A site made mostly of loops poses a mixed chemical problem: a binder must cover exposed hydrophobic side chains while satisfying the polar groups between them. Here the site belonged to an EndoU domain-containing protein from the Terrabacteria group, and the binder was a nanobody. All structures and binding effects were computed, with nothing measured experimentally.

Target sequence: MLDKKGMEHILTRHHPNYWDGSVKKTQSFFDSSMSVDDVQSAIGQVMRQNRDTLVQRGSQGMYQIRGNVNGVDYVLGMNRGRVGQFYPESP

Starting nanobody: QLQLVESGGGLVQAGGSMRLSCAASGFTSNYLVGWHRQAPGKQRELVAKIMDESTGYDDSVKGRFTISRDNTKNTVYLQMNSLKVEDTAVYYCAAVKAKTHNQPLYWGQGTQVTVSS

Computed backbone of the complex, before any changes:
């Protein structure tokens, strides 16, 4: 489940246009040309690529799934059935 | 490794203007660049950012500060107008390669801006 708070967290951490200045030793940013709708669509595509895992793991615990959208690899983090992380991992 | 050097800081009267420069040792065309500031006893905060043609500002400086980039000089500027005493801080530029994962955030050493009343 992706809600408004989860999407805001993803954008303020990982989208150049929405970055809040949060500092970590390393950073992962989307292409600045991705719209909010593009990010949401990419999340949905990664989830569809991992349907079996999502059904099997359900709303229990924290885990990551991975997918490829338009040649870019992404990590999508699930936390108790909610989407809590989404960022590019590499082309 | 990308090196960043800030310049242009100093003492200025309230209501005045100042331009900061952040010179980079290499091409920054795919980098998100930000100006951060840290006042004594406070946490470092992002005040302005630029990526490609997109800019963003903290509400406390919006309308007074302008960030810009000259890719031919690998330099990012912060034009600060209508300066206030509360703008007094060490200003740092920071840069990180965007569109990819696990990239280091590079920092300059900072330049002091002091706004006197």
């Amino acid at each position: 489940m992706l809600d408004k708070k989860g999407m805001e967290h993803i954008l303020t951490r990982h989208h150049p246009n929405y970055w809040d200045g949060s500092v970590k030793k390393t950073q992962s940013f989307f292409d600045s040309s991705m719209s909010v709708d593009d990010v949401q669509s990419a999340i949905g595509q990664v989830m569809r690529q991992n349907r079996d895992t999502l059904v099997q793991r359900g709303s229990q615990g924290m885990y990551q799934i991975r997918g490829n959208v338009n040649g870019v690899d992404y990590v999508l983090g699930m936390n108790r059935g909610r989407v809590g992380q989404f960022y590019p991992e590499s082309p | 490794q990308l090196q960043l050097v800030e310049s242009g800081g100093g003492l200025v009267q309230a209501g005045g203007s100042m331009r900061l420069s952040c010179a980079a040792s290499g091409f920054t065309s795919n980098y998100l660049v930000g100006w951060h500031r840290q006042a004594p006893g406070k946490q470092r905060e992002l005040v302005a950012k630029i990526m490609d043609e997109s800019t963003g500002y903290d509400d406390s400086v919006k309308g007074r500060f302008t960030i810009s980039r000259d890719n031919t000089k690998n330099t990012v500027y912060l034009q600060m107008n209508s300066l206030k005493v509360e703008d007094t801080a060490v200003y740092y530029c920071a840069a990180v390669k965007a569109k990819t994962h696990n990239q280091p955030l590079y920092w300059g050493q900072g330049t002091q801006v002091t706004v006197s009343s």

Residues were numbered sequentially along each chain, without an antibody numbering scheme. Each trial changed the incumbent, meaning the best design so far, and was compared with it.

## Trial 1: Position 52

With leucine in place of Asp52 in CDR2, the nanobody was predicted to bind more weakly. Aspartate had hydrogen-bonded to target Ser32, which a leucine side chain cannot do. The variant had no reliable pose, so the cause remained uncertain.

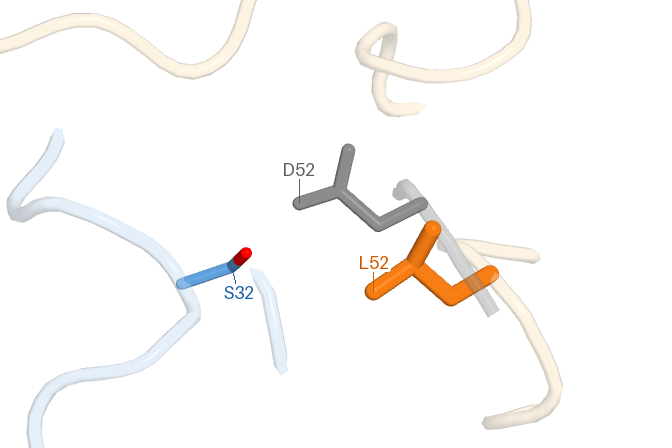
Leucine (orange) in place of Asp52 (gray), with target Ser32 (blue). Here and below, any dashes link polar atoms that lie close in one sampled model; the text follows the consensus of the predictions, so the two can differ.

## Trial 2: Position 105

Threonine in place of Leu105 in CDR3 left predicted binding about the same and was not kept. Packing against target Val23 gave way to a hydrogen bond with target Gln27, and two packing contacts elsewhere disappeared. The polar gain may have offset these losses.

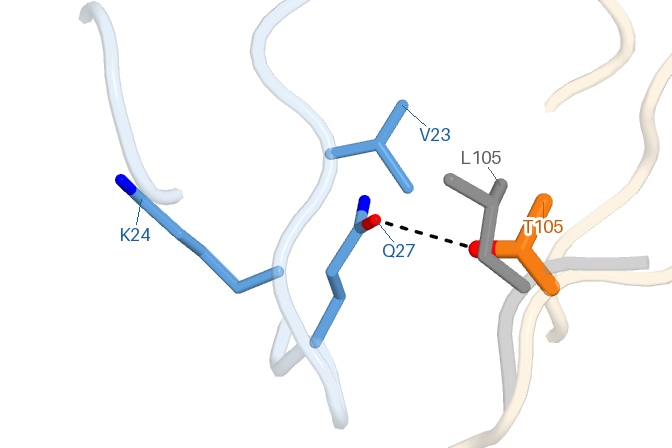
Threonine in place of Leu105, with target Val23, Lys24 and Gln27.

## Trial 3: Positions 52 and 99

Phenylalanine in place of Asp52, together with arginine in place of Lys99 in CDR3, was predicted to diminish binding. Lys99 had rested against target Asp31 and shared a backbone hydrogen bond with target Phe29. Position 52 again lost its polar side chain, but the new pose was uncertain and neither change could be singled out.

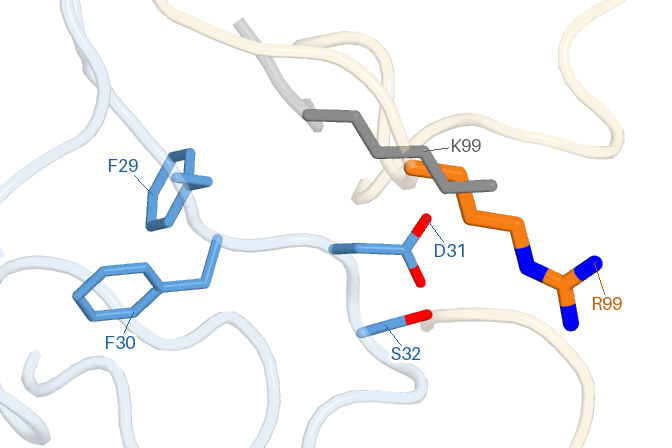
Arginine in place of Lys99, with target Phe29 through Ser32.

## Trial 4: Positions 98 and 102

A CDR3 variant with valine in place of Ala98 and glycine in place of Asn102 was predicted to bind more tightly and became the incumbent. Valine packed against target Pro16 and Phe29, which alanine had only grazed. Glycine kept the backbone hydrogen bond to target Gln27 but gave up asparagine's contacts with target Thr26 and Ser28. Either added packing or a freer backbone could have helped.

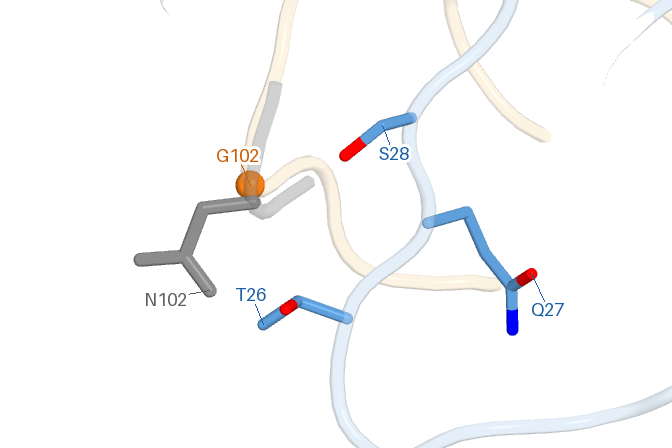
Glycine in place of Asn102, with target Thr26, Gln27 and Ser28.

## Trial 5: Position 32

Glycine in place of Leu32 in CDR1 was far inferior by the score. Leucine had covered a hydrophobic patch formed by target Pro16, Trp19 and Phe29. No dependable pose emerged, but removing the side chain plausibly left those rings without a partner.

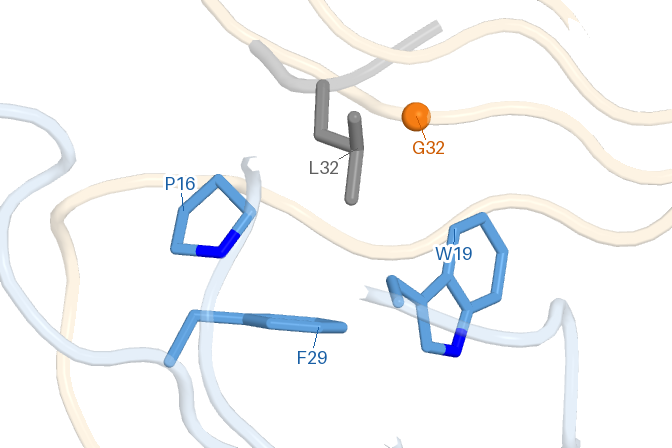
Glycine in place of Leu32, with target Pro16, Trp19 and Phe29.

## Trial 6: Positions 99 and 101

Methionine in place of Lys99 and isoleucine in place of His101, both in CDR3, were predicted to diminish binding sharply. Lysine had lain against target Asp31, and histidine against target Ser28, Pro88 and Glu89. Hydrophobic replacements may have suited these largely polar neighbours poorly, though the variant could not be placed reliably and the two effects were inseparable.

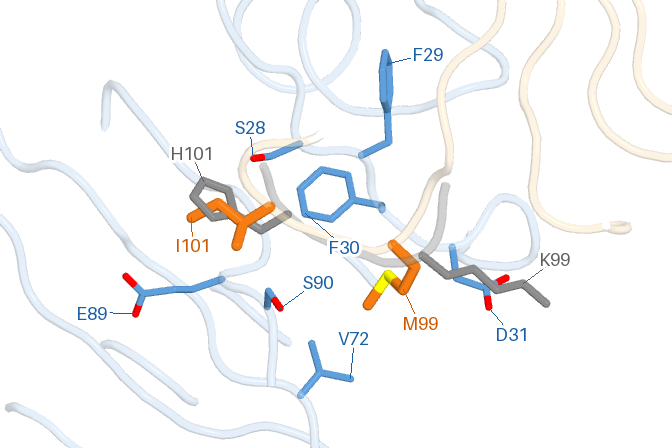
Methionine in place of Lys99 and isoleucine in place of His101, with target residues including Ser28, Asp31 and Glu89.

## Trial 7: Position 51

Leucine in place of Met51 in CDR2 was predicted to boost binding greatly and was carried forward. Methionine had touched target Pro16 and Ser32, whereas leucine touched only Pro16. Binder Lys49 gained a hydrogen bond to the backbone of target Asn17, and framework His36 gained packing against target Gly21. Both stopped packing against target Trp19, and binder Asp52 lost its bond to target Ser32. The shorter, branched side chain may have let its neighbours settle more favorably.

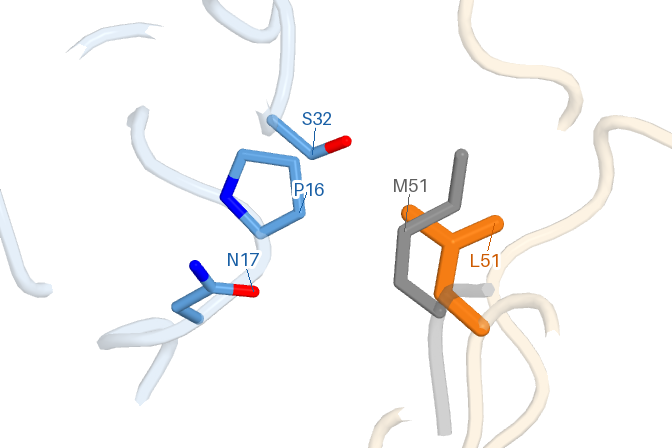
Leucine in place of Met51, with target Pro16, Asn17 and Ser32.

## Trial 8: Positions 98 and 104

With tyrosine in place of Val98 and aspartate in place of Pro104 in CDR3, the design was predicted to bind much more weakly. Valine had contacted target Phe29, while proline had only brushed target Lys25. Crowding by tyrosine or loss of proline's rigidity might have been responsible, but there was no trustworthy pose to inspect.

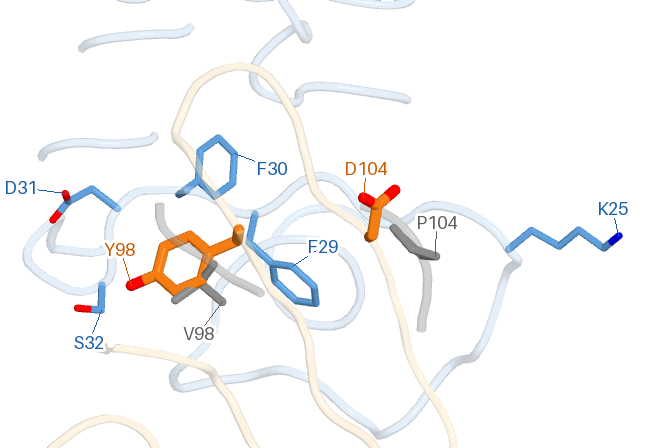
Tyrosine in place of Val98 and aspartate in place of Pro104, with target Lys25 and Phe29 through Ser32.

## Trial 9: Position 102

Alanine in place of Gly102 was about equal by the score, so glycine stayed. Backbone hydrogen bonds to target Gln27 and Ser28 faded to glancing contact, and binder His101 lost some packing. Gains elsewhere may have compensated, including a backbone hydrogen bond between binder Lys99 and target Phe29.

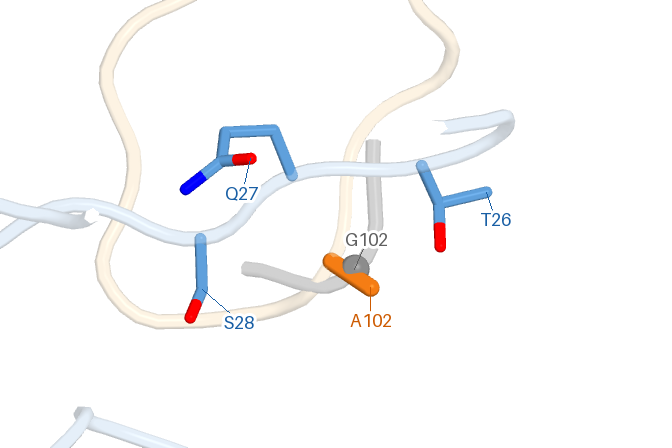
Alanine in place of Gly102, with target Thr26, Gln27 and Ser28.

## Trial 10: Position 102

Aspartate in place of Gly102 was predicted to diminish binding. It kept both backbone hydrogen bonds and added a bond to target Thr26. Amid other shifts, binder His101 lost target Pro88 and binder Trp107 lost target Val23. Accommodating a larger, charged side chain may have cost more than the new contacts repaid.

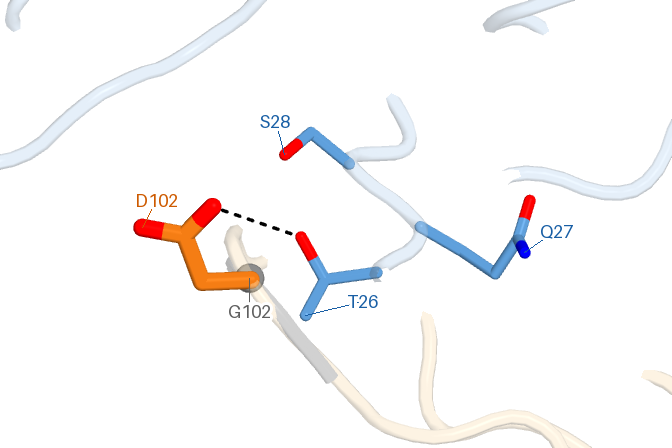
Aspartate in place of Gly102, with target Thr26, Gln27 and Ser28.

## Trial 11: Position 102

Leucine in place of Gly102 was inferior by the score. It packed against target Thr26 and kept the backbone bond to target Gln27, but lost the one to target Ser28. With alanine tolerated and both aspartate and leucine disfavored, size seemed to matter more than polarity.

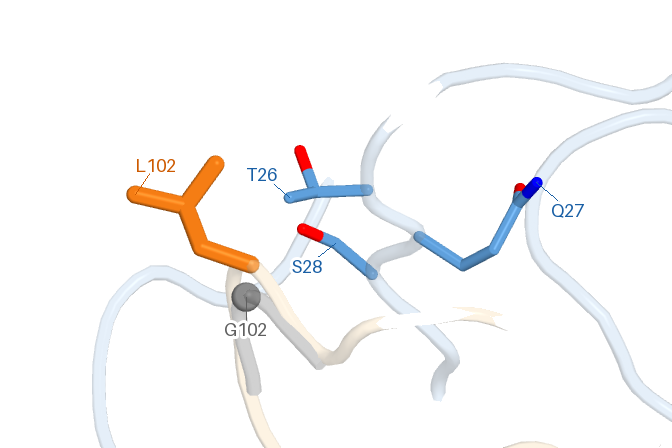
Leucine in place of Gly102, with target Thr26, Gln27 and Ser28.

## Trial 12: Position 32

The variant with isoleucine in place of Leu32 was predicted to bind far more weakly. Isoleucine still met target Pro16, Trp19 and Phe29, and only the hydrogen bond from binder Gly102 to target Ser28 disappeared. These contacts hardly explained so large a drop, though branching nearer the backbone may have spoiled the fit.

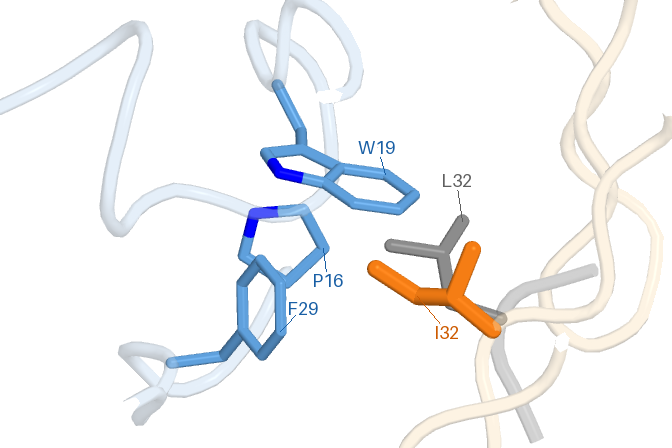
Isoleucine in place of Leu32, with target Pro16, Trp19 and Phe29.

## Trial 13: Position 103

Serine in place of Gln103 in CDR3 was predicted to diminish binding severely. The backbone hydrogen bond with target Gln27 survived, and binder Lys99 even gained a salt bridge to target Asp31. The contacts did not account for this result.

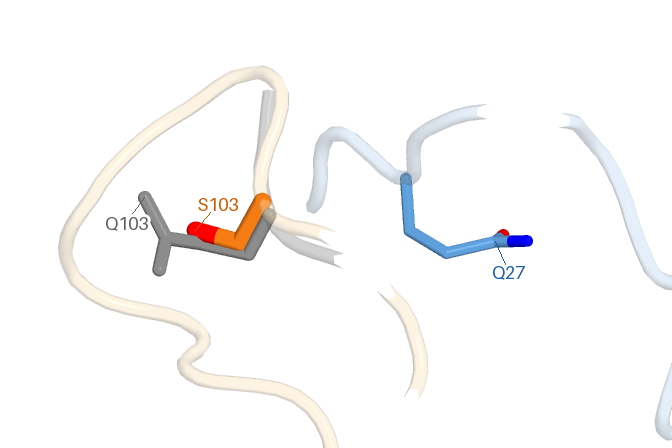
Serine in place of Gln103, with target Gln27.

## Trial 14: Position 32

Tyrosine in place of Leu32 proved far inferior by the score. Leucine had packed against target Pro16, Trp19 and Phe29, but the tyrosine variant yielded no convincing pose. Smaller, differently branched and larger residues had all fared badly, suggesting that this patch favored leucine's particular shape.

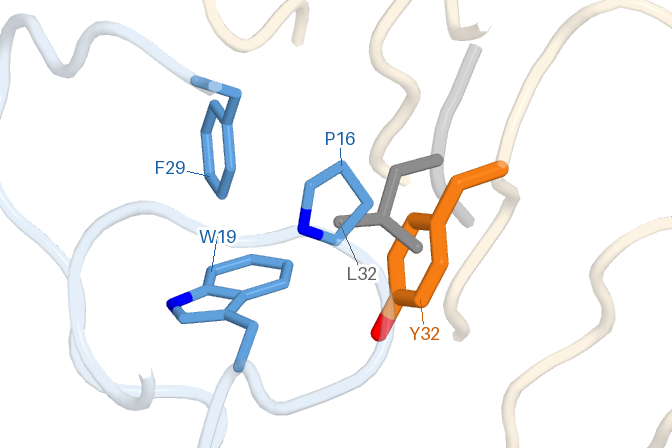
Tyrosine in place of Leu32, with target Pro16, Trp19 and Phe29.

## Trial 15: Position 98

Alanine in place of Val98 was predicted to boost binding, and this return to the starting residue was kept. The pose shifted: where valine had touched target Phe29, alanine touched target Pro16 and hydrogen-bonded through its backbone to target Ser32. Binder Gly102 now paired with the backbone of target Phe29, and binder His101 exchanged target Glu89 for Val72.

The smaller side chain may have allowed a closer backbone approach. The result also suggested that glycine had supplied the gain in trial 4, although position 51 had changed in between.

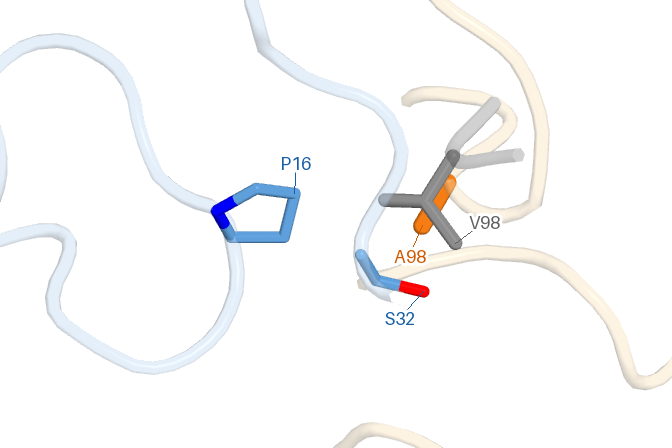
Alanine in place of Val98, with the old binder laid onto the new pose beside target Pro16 and Ser32.

## Trial 16: Position 101

With proline in place of His101, the nanobody was predicted to bind much more weakly. Proline retained packing against target Val72 and Pro88 but lost target Pro91. Histidine's reach and flat, polar ring may have mattered, consistent with the isoleucine-containing variant of trial 6, and proline may also have strained the loop.

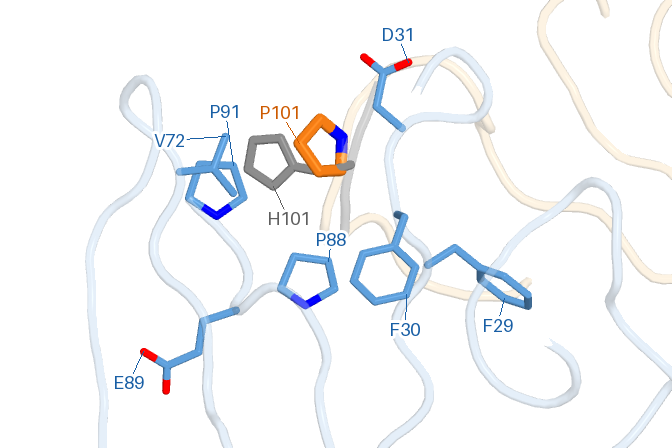
Proline in place of His101, with target residues including Val72, Pro88 and Pro91.

## The resulting design

The best design came from trial 15 and carried leucine in place of Met51 and glycine in place of Asn102. It was predicted to bind far more tightly than the start, with moderate confidence in the modelled interface.

Final nanobody: QLQLVESGGGLVQAGGSMRLSCAASGFTSNYLVGWHRQAPGKQRELVAKILDESTGYDDSVKGRFTISRDNTKNTVYLQMNSLKVEDTAVYYCAAVKAKTHGQPLYWGQGTQVTVSS

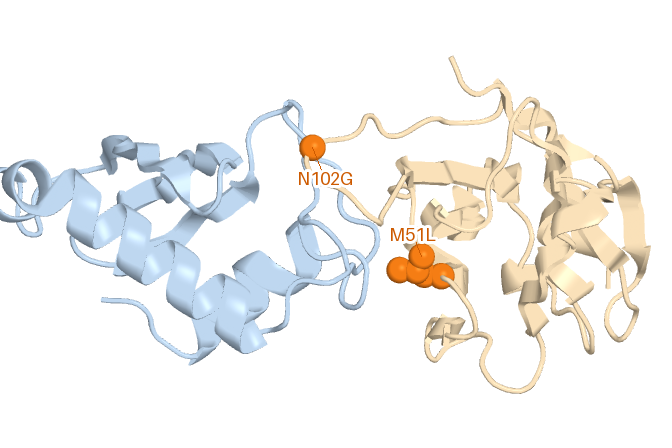
The final complex, with the target pale blue, the binder pale orange and side chains differing from the start as orange spheres.

## What this target wanted

The predictions favored closely fitted hydrophobic side chains: leucine at binder position 32, against target Pro16 and Trp19, and leucine over methionine at 51. In CDR3 they favored small residues at 98 and 102, whose backbones hydrogen-bonded to target loops, and histidine at 101, against target Val72, Pro88 and Pro91. Binder His36, Leu46, Lys49, Val96 and Trp107 also contacted the target but were never varied, while position 105 tolerated threonine in the starting design.

The predictions argued against glycine, isoleucine or tyrosine at binder position 32, proline at 101, aspartate or leucine at 102, and serine at 103. More tentatively, they disfavored hydrophobic residues at 52. Overall, fit appeared to matter more than extra contacts, since an added hydrogen bond or salt bridge did not ensure tighter predicted binding.